Substitutions in a minibinder against a bacterial phosphoesterase

The target is a bacterial phosphoesterase: MSTRPFIGVVSDTHGYYDDALDELFAGAVRIVHAGDVGGLWVVSRLRELAPVTAVAGNVDLQDETLGLPWEAEARVGGRRVLVCHIGKSLMGRHDPVAEGYDLVVSGHSHKARVEWRDGTLFLNPGAAGRGRFGLPRTAALVELTDDGLEPRLVSLE

The starting minibinder is: MSLEELLEEFLAERRKELEEEGYDEETIREALEIIEKYGHIRDDMEVIRAVQSEKGEYSREVRYLAMEGFSYYSALRELLEEEEEEEENQ

Backbone model:
Amino acid sequence: MSTRPFIGVVSDTHGYYDDALDELFAGAVRIVHAGDVGGLWVVSRLRELAPVTAVAGNVDLQDETLGLPWEAEARVGGRRVLVCHIGKSLMGRHDPVAEGYDLVVSGHSHKARVEWRDGTLFLNPGAAGRGRFGLPRTAALVELTDDGLEPRLVSLE
Amino acid sequence: MSLEELLEEFLAERRKELEEEGYDEETIREALEIIEKYGHIRDDMEVIRAVQSEKGEYSREVRYLAMEGFSYYSALRELLEEEEEEEENQ
């Protein structure tokens, strides 16, 4: 059993909930969904595991009944987290390094990515929806340690 | 492979996906029409606005399916472009 707090990070579920997320995110202090949720029931399932910060993605904007914000911020264990589905859009409105964010989460590309820019972690967890077009399926964990954030990409294949 | 060929192959595969998910023929046809109409647009926000502009012409479900298709198409296009860059560096 891990004694380190962690953030569960998922994106691009497109209305599909992979049951593997139940074990993967068990014990998370927060779950971040970076958009293209595809239905509020996905958020409801995640909320059974931990508090959820979720944003709208491209598909979600076509369904106004979802009511998800385009951008969200959270504070988790003293860390500042910024979330927007399209990273380029977020960077047009923010300078996360200069603004002091610890974690920036985006999705959209379906490509998992971990990148540090100075003290700020930029993370795309990849896509957790149904397997399509040979694209890989992934999610992520971000552990909160005394030395900083420790990201880990996890395959859902 | 050209972008035109990629779009054609994508539309064929997307049709199969939507058929397997049980959408009716008209819904599938309409969703693919939107993708074909706007498949040349590369800017993410421009595509979003273009699909939203179809609100009076196409249902919410159709626009959702089209936008979902664009998410996959964009990812595939980026993958193809990365492969071509790697070949040029050899």
């Amino acid at each position: 059993m891990s004694t380190r707090p962690f953030i569960g990070v998922v994106s691009d579920t497109h209305g599909y909930y992979d049951d593997a997320l139940d074990e993967l995110f068990a014990g998370a202090v927060r779950i971040v969904h970076a958009g293209d949720v595809g239905g509020l029931w996905v958020v409801s399932r995640l909320r059974e595991l931990a508090p959820v910060t979720a944003v709208a993605g491209n598909v979600d904007l076509q369904d106004e009944t979802l009511g998800l914000p385009w951008e969200a911020e959270a504070r988790v264990g003293g860390r500042r987290v910024l979330v927007c589905h399209i990273g380029k859009s977020l960077m047009g409105r923010h300078d996360p390094v200069a603004e002091g964010y610890d974690l920036v989460v985006s999705g959209h590309s379906h490509k998992a990515r971990v990148e540090w820019r100075d003290g700020t972690l930029f993370l795309n967890p990849g896509a957790a929806g149904r397997g399509r077009f040979g694209l890989p399926r992934t999610a992520a964990l971000v552990e909160l340690t005394d030395d900083g954030l420790e990201p880990r990409l996890v395959s859902l294949e | 492979m050209s972008l035109e060929e990629l779009l054609e192959e994508f539309l064929a595969e997307r049709r199969k996906e939507l058929e397997e998910e049980g959408y009716d023929e008209e819904t599938i046809r309409e969703a693919l029409e939107i993708i074909e109409k706007y498949g040349h647009i590369r800017d993410d926000m421009e595509v979003i606005r273009a699909v939203q502009s179809e609100k009076g012409e196409y249902s919410r479900e159709v626009r959702y399916l089209a936008m979902e298709g664009f998410s996959y198409y964009s990812a595939l296009r980026e993958l193809l472009e990365e492969e071509e860059e790697e070949e040029e560096n050899q």

All structures and outcomes here are computed predictions, and none has been checked by experiment.

The first trial combines Asp44Glu, Arg63His and Tyr72Thr in the binder, and probably impairs binding severely. Positions 44 and 63 still touch target His108 and Gln62, respectively, but lose their hydrogen bonds. The tyrosine at 72 lies against target His110, Arg132 and Phe133, whereas the small threonine reaches only Phe133. Any of these losses could contribute, and the starting design remains the parent sequence.

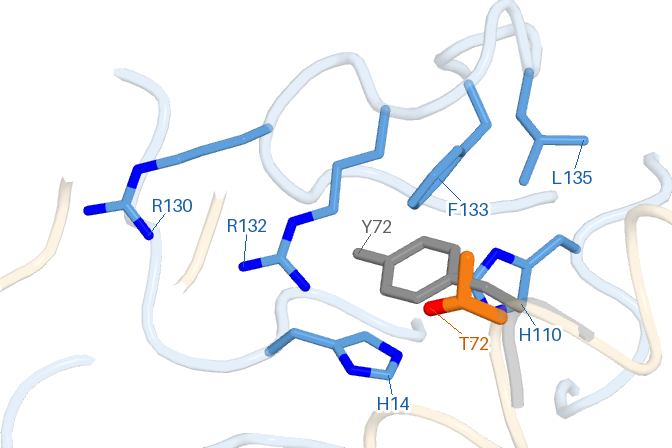
Tyr72Thr, with the old side chain gray, the new one orange, and target residues including His110, Arg132 and Phe133 blue. Here and below, any dashes link polar atoms that lie close in one sampled model; a bond that most other predictions lack is treated as absent in the text.

The Glu68Leu and Tyr72Pro variant is predicted to associate far less readily than the parent sequence. It cannot be placed reliably on the target. Leucine cannot reproduce the glutamate's hydrogen bond to target His14, and proline both removes the aromatic ring and likely distorts the binder's fourth helix.

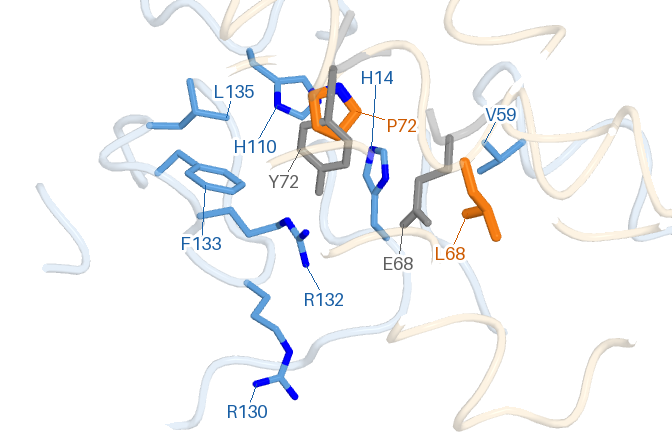
Tyr72Pro and Glu68Leu near target His14, His110 and Phe133.

Arg63Gln with Tyr72Phe is estimated to leave binding about unchanged, so the parent sequence stays. Gln63 touches target Gln62 without the former hydrogen bond, while phenylalanine keeps the packing against target His110, Arg132 and Phe133. This suggests that the ring at 72 matters more than its hydroxyl.

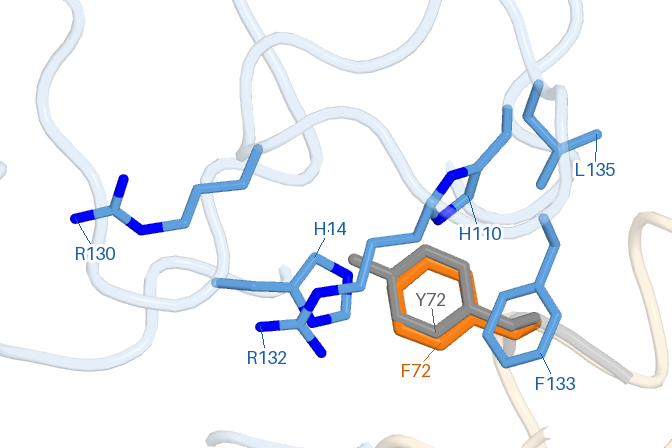
Tyr72Phe beside target His110, Arg132 and Phe133.

With Glu17Tyr and Tyr72Thr, predicted binding comes out much weaker than for the parent sequence. In the first helix, Tyr17 touches target Arg132 but cannot pair with its charge, and the salt bridge from binder Glu21 shifts to Glu20. Thr72 again reaches only target Phe133. Both threonine variants fare badly, which implicates the missing ring, although neither isolates it.

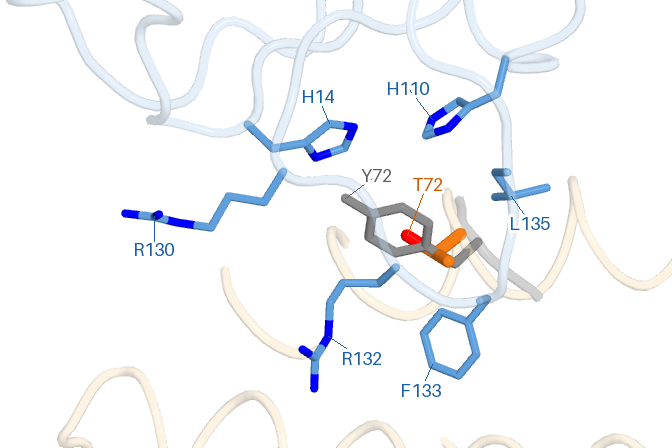
Tyr72Thr among target His110, Arg132 and Phe133.

In the modelled complex, the Glu21Met, Asp44Tyr and Lys55Arg variant binds less favorably than the parent sequence. Tyr44, in the third helix, keeps the packing against target Ile86 and His108, but hydrogen-bonds to target Asn58 in place of His108. Met21 and the loop residue Arg55 give up salt bridges to target Arg132 and Glu64, respectively, so lost charge pairing may be part of the cost.

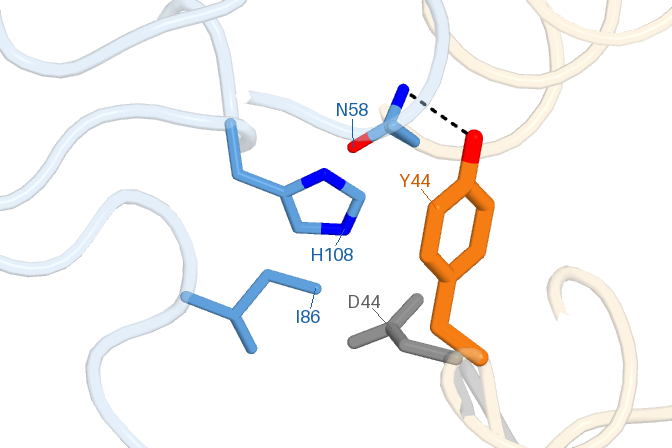
Asp44Tyr with target Asn58, Ile86 and His108.

Together, Glu13Lys, Glu17Lys and Glu68Asn probably weaken binding greatly. No dependable bound arrangement emerges. In the parent sequence, Glu13 and Glu17 lie against target Phe133, and Glu17 pairs with target Arg132, so lysines here plausibly bring repulsion. Asn68 may also alter the contact with target His14.

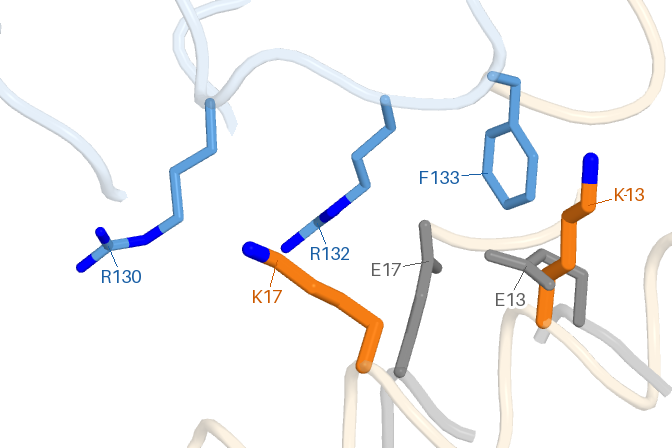
Glu17Lys and Glu13Lys near target Arg130, Arg132 and Phe133.

A binder carrying Glu68Asp, Ala75Gly and Glu82Phe is expected to associate less readily than the parent sequence. Asp68 keeps the hydrogen bond to target His14 and pairs with target Arg132, although binder Glu21 loses its own bridge to that arginine. Phe82 forfeits the salt bridge to target Lys111. Glycine removes alanine's faint contact with target Ser109, His110 and Leu135, and may loosen the helix.

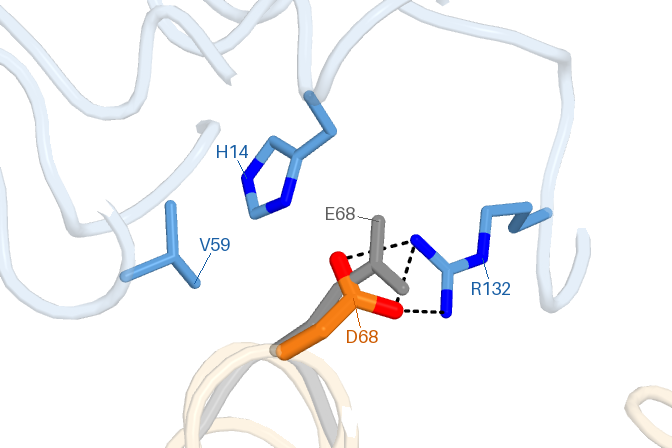
Glu68Asp beside target His14, Val59 and Arg132.

Phe10Ile, Asp44Glu and Tyr64Ile are estimated to diminish binding. Ile10 still meets target Phe133, but Glu44 again loses the contact with target Ile86 and the hydrogen bond to His108, perhaps because it is too long. Ile64 touches target Gln62 and Asp63, abandoning the Gly38 and Val59 surface that the tyrosine covers.

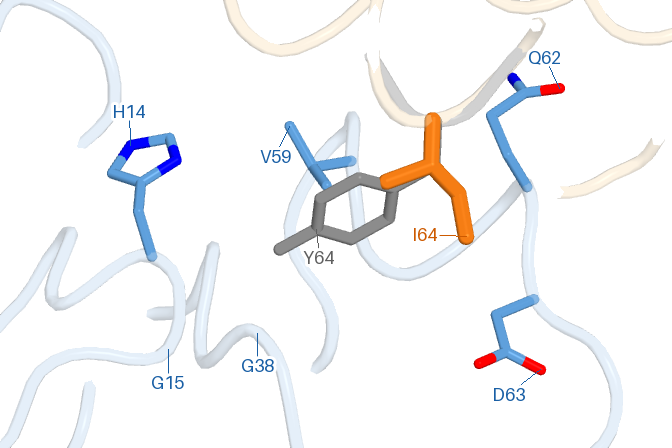
Tyr64Ile with target Gly38, Val59, Gln62 and Asp63.

With Val47Leu and Ala75Ile, computed binding comes out stronger than for the parent sequence. Where alanine only grazes target Ser109, His110 and Leu135, isoleucine rests against them, apparently filling spare room. Leu47 makes no lasting target contact, though it could act within the binder. The gain comes despite a lost hydrogen bond from binder Arg63 to target Gln62, and both substitutions enter the parent sequence.

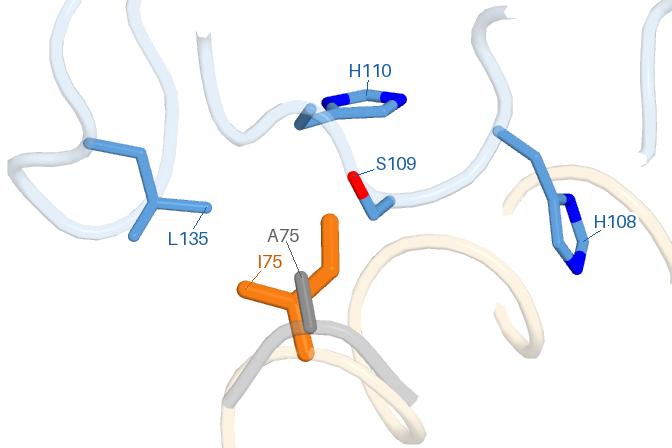
Ala75Ile beside target Ser109, His110 and Leu135.

In the modelled complex, the Lys55Tyr, Ile75Leu and Leu76Ile variant binds less favorably than this new parent sequence. Tyr55 merely brushes target Glu64, with the salt bridge gone. Leu75 trades target Ser109 for Lys111, while Ile76 stays against target Phe133. Hydrophobicity at 75 and 76 hardly changes, so side-chain shape may matter there.

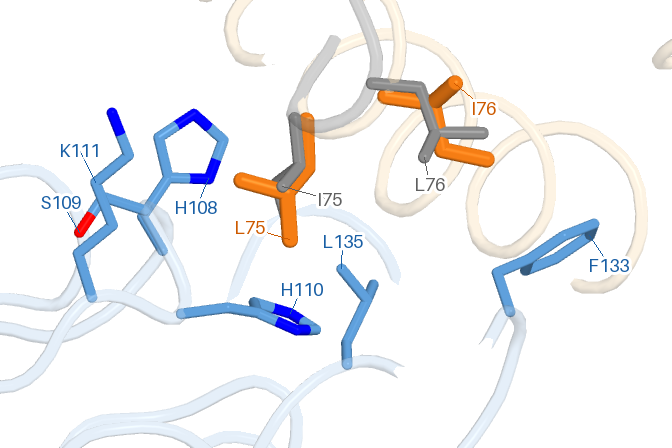
Ile75Leu and Leu76Ile near target Ser109, Lys111 and Phe133.

Tyr64Leu with Glu68Pro probably impairs binding severely. The binder's position becomes uncertain, so only the old contacts offer clues. In the parent sequence, Tyr64 covers target Gly38 and Val59, and both replaced residues hydrogen-bond to target His14. Neither new side chain can make such a bond, and proline is again likely to disturb the fourth helix.

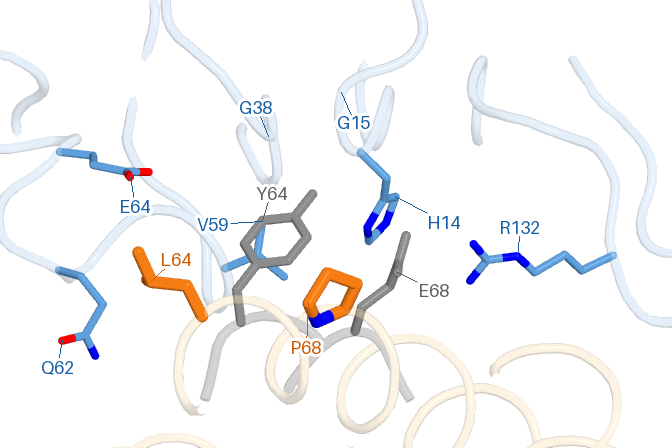
Tyr64Leu and Glu68Pro with target His14, Gly38 and Val59.

The Glu21Leu and Lys55Tyr variant is predicted to associate about as readily as the parent sequence, and is not carried forward. The salt bridges from these positions to target Arg132 and Glu64 disappear, and packing around target Phe133 rearranges. Neither bridge seems essential, which shifts suspicion for the earlier setbacks toward Asp44Tyr and the exchanges at 75 and 76, without settling the matter.

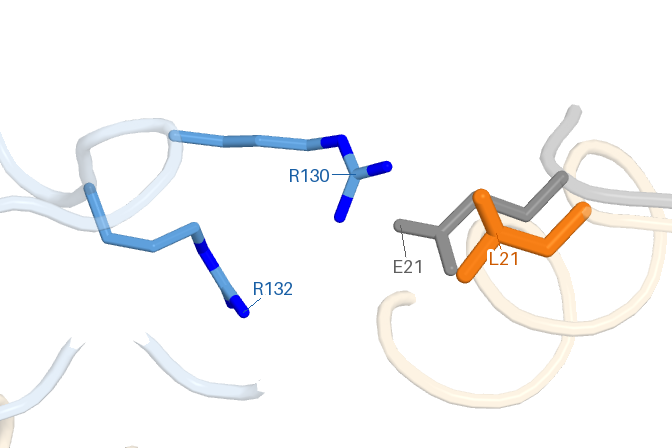
Glu21Leu near target Arg130 and Arg132.

Phe10Asp, Glu13Phe and Glu21Asp are estimated to reduce binding. Phe13 keeps a contact with target Phe133, but Asp10 and binder Glu17 lose theirs, and the shorter Asp21 scarcely reaches target Arg132. Since position 21 tolerates leucine, the likelier cost is replacing the ring at 10 with a charge beside a hydrophobic surface.

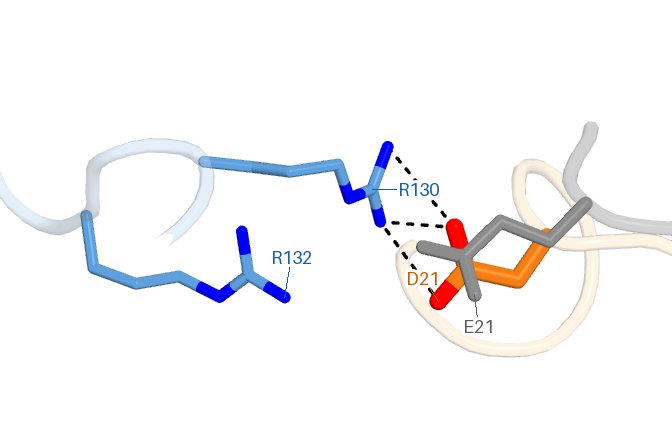
Glu21Asp near target Arg130 and Arg132.

With Arg14Tyr and Gly39Ala, predicted binding comes out stronger than for the parent sequence. Binder Arg14 holds a positive charge close to target Arg132. Tyrosine removes that likely repulsion and lies against both Arg132 and Phe133, while binder Glu68 gains a salt bridge to the same arginine. Ala39, in a loop, has no persistent target contact but may contribute indirectly. Both substitutions are kept.

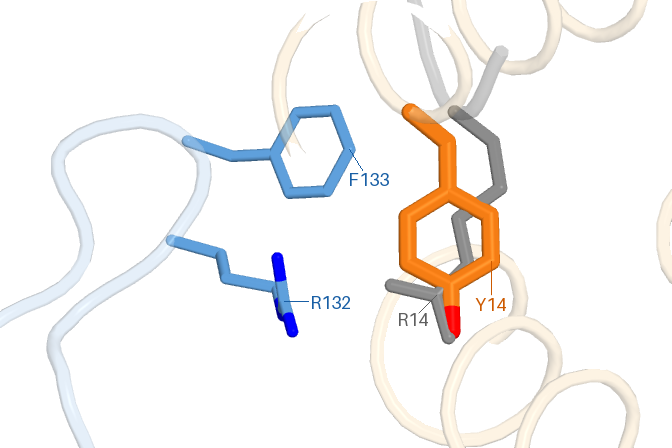
Arg14Tyr beside target Arg132 and Phe133.

In the modelled complex, the Glu13Gln, Glu46Ile and Glu68Ser variant binds more favorably than the parent sequence and replaces it. Gln13 stays against target Phe133, and Ile46 has no stable target contact. Ser68 gives up the bridge to target Arg132 and hydrogen-bonds to target His14, which binder Tyr72 now also touches, perhaps because serine leaves room. Binder Gln52 gains a backbone hydrogen bond to target Gln62, while Tyr14 slips off the target arginine. The contacts do not single out a cause.

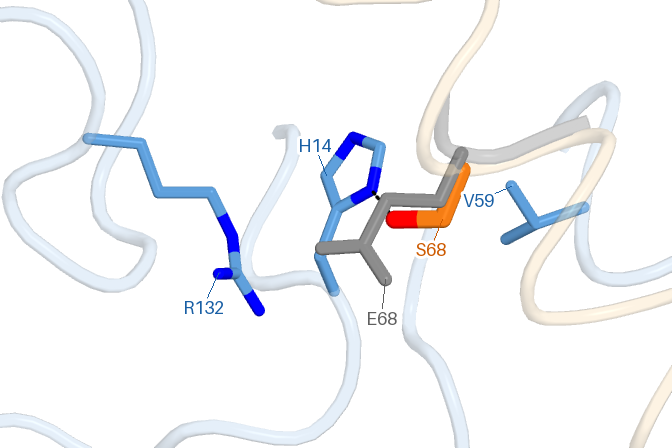
Glu68Ser with target His14, Val59 and Arg132.

Glu17Gln with Val51Gln probably weakens binding greatly, and the parent sequence stands. No trustworthy placement is found. Neutral Gln17 cannot retain the salt bridge to target Arg132, and Gln51 puts a longer, polar side chain where valine rests against target Gln62. Either could be responsible, although every variant lacking Glu17 fares very poorly.

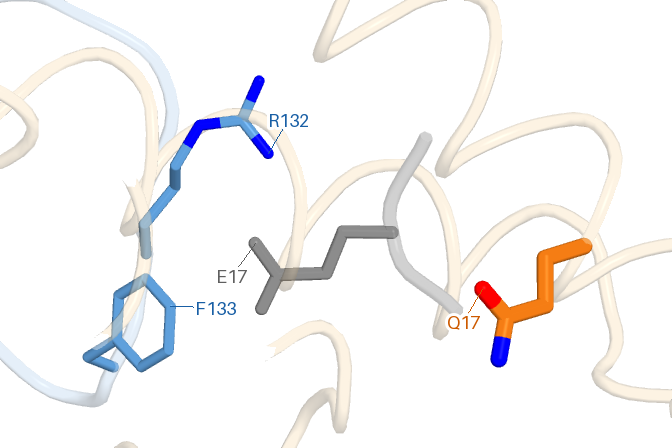
Glu17Gln, overlaid on the parent's pose, near target Arg132 and Phe133.

The best design carries Glu13Gln, Arg14Tyr, Gly39Ala, Glu46Ile, Val47Leu, Glu68Ser and Ala75Ile. Its interface is confidently modelled, and it is predicted to bind far better than the starting design.

Its sequence is: MSLEELLEEFLAQYRKELEEEGYDEETIREALEIIEKYAHIRDDMILIRAVQSEKGEYSREVRYLAMSGFSYYSILRELLEEEEEEEENQ

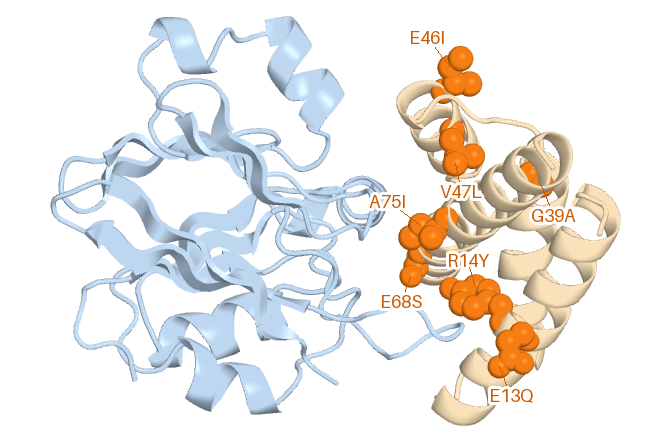
The final complex, with the target pale blue, the binder pale orange, and side chains that differ from the start as orange spheres.

The predictions favor a binder that surrounds target Arg132 and Phe133 with aromatic surface and complementary charge. On the binder, that means phenylalanine at 10, tyrosine at 14, glutamate at 17 and tyrosine or phenylalanine at 72, supported by Leu76. They also favor isoleucine at 75 against target His110 and Leu135, a small hydrogen-bonding serine at 68 by target His14, tyrosine at 64 over target Gly38 and Val59, and aspartate at 44 by target His108. The salt bridges from binder positions 21 and 55 appear dispensable. All these preferences are inferred from substitutions made in combination. On that evidence, the predictions favor avoiding positive charge near target Arg132, small or charged replacements for the rings around target Phe133, and proline in the binder's fourth helix.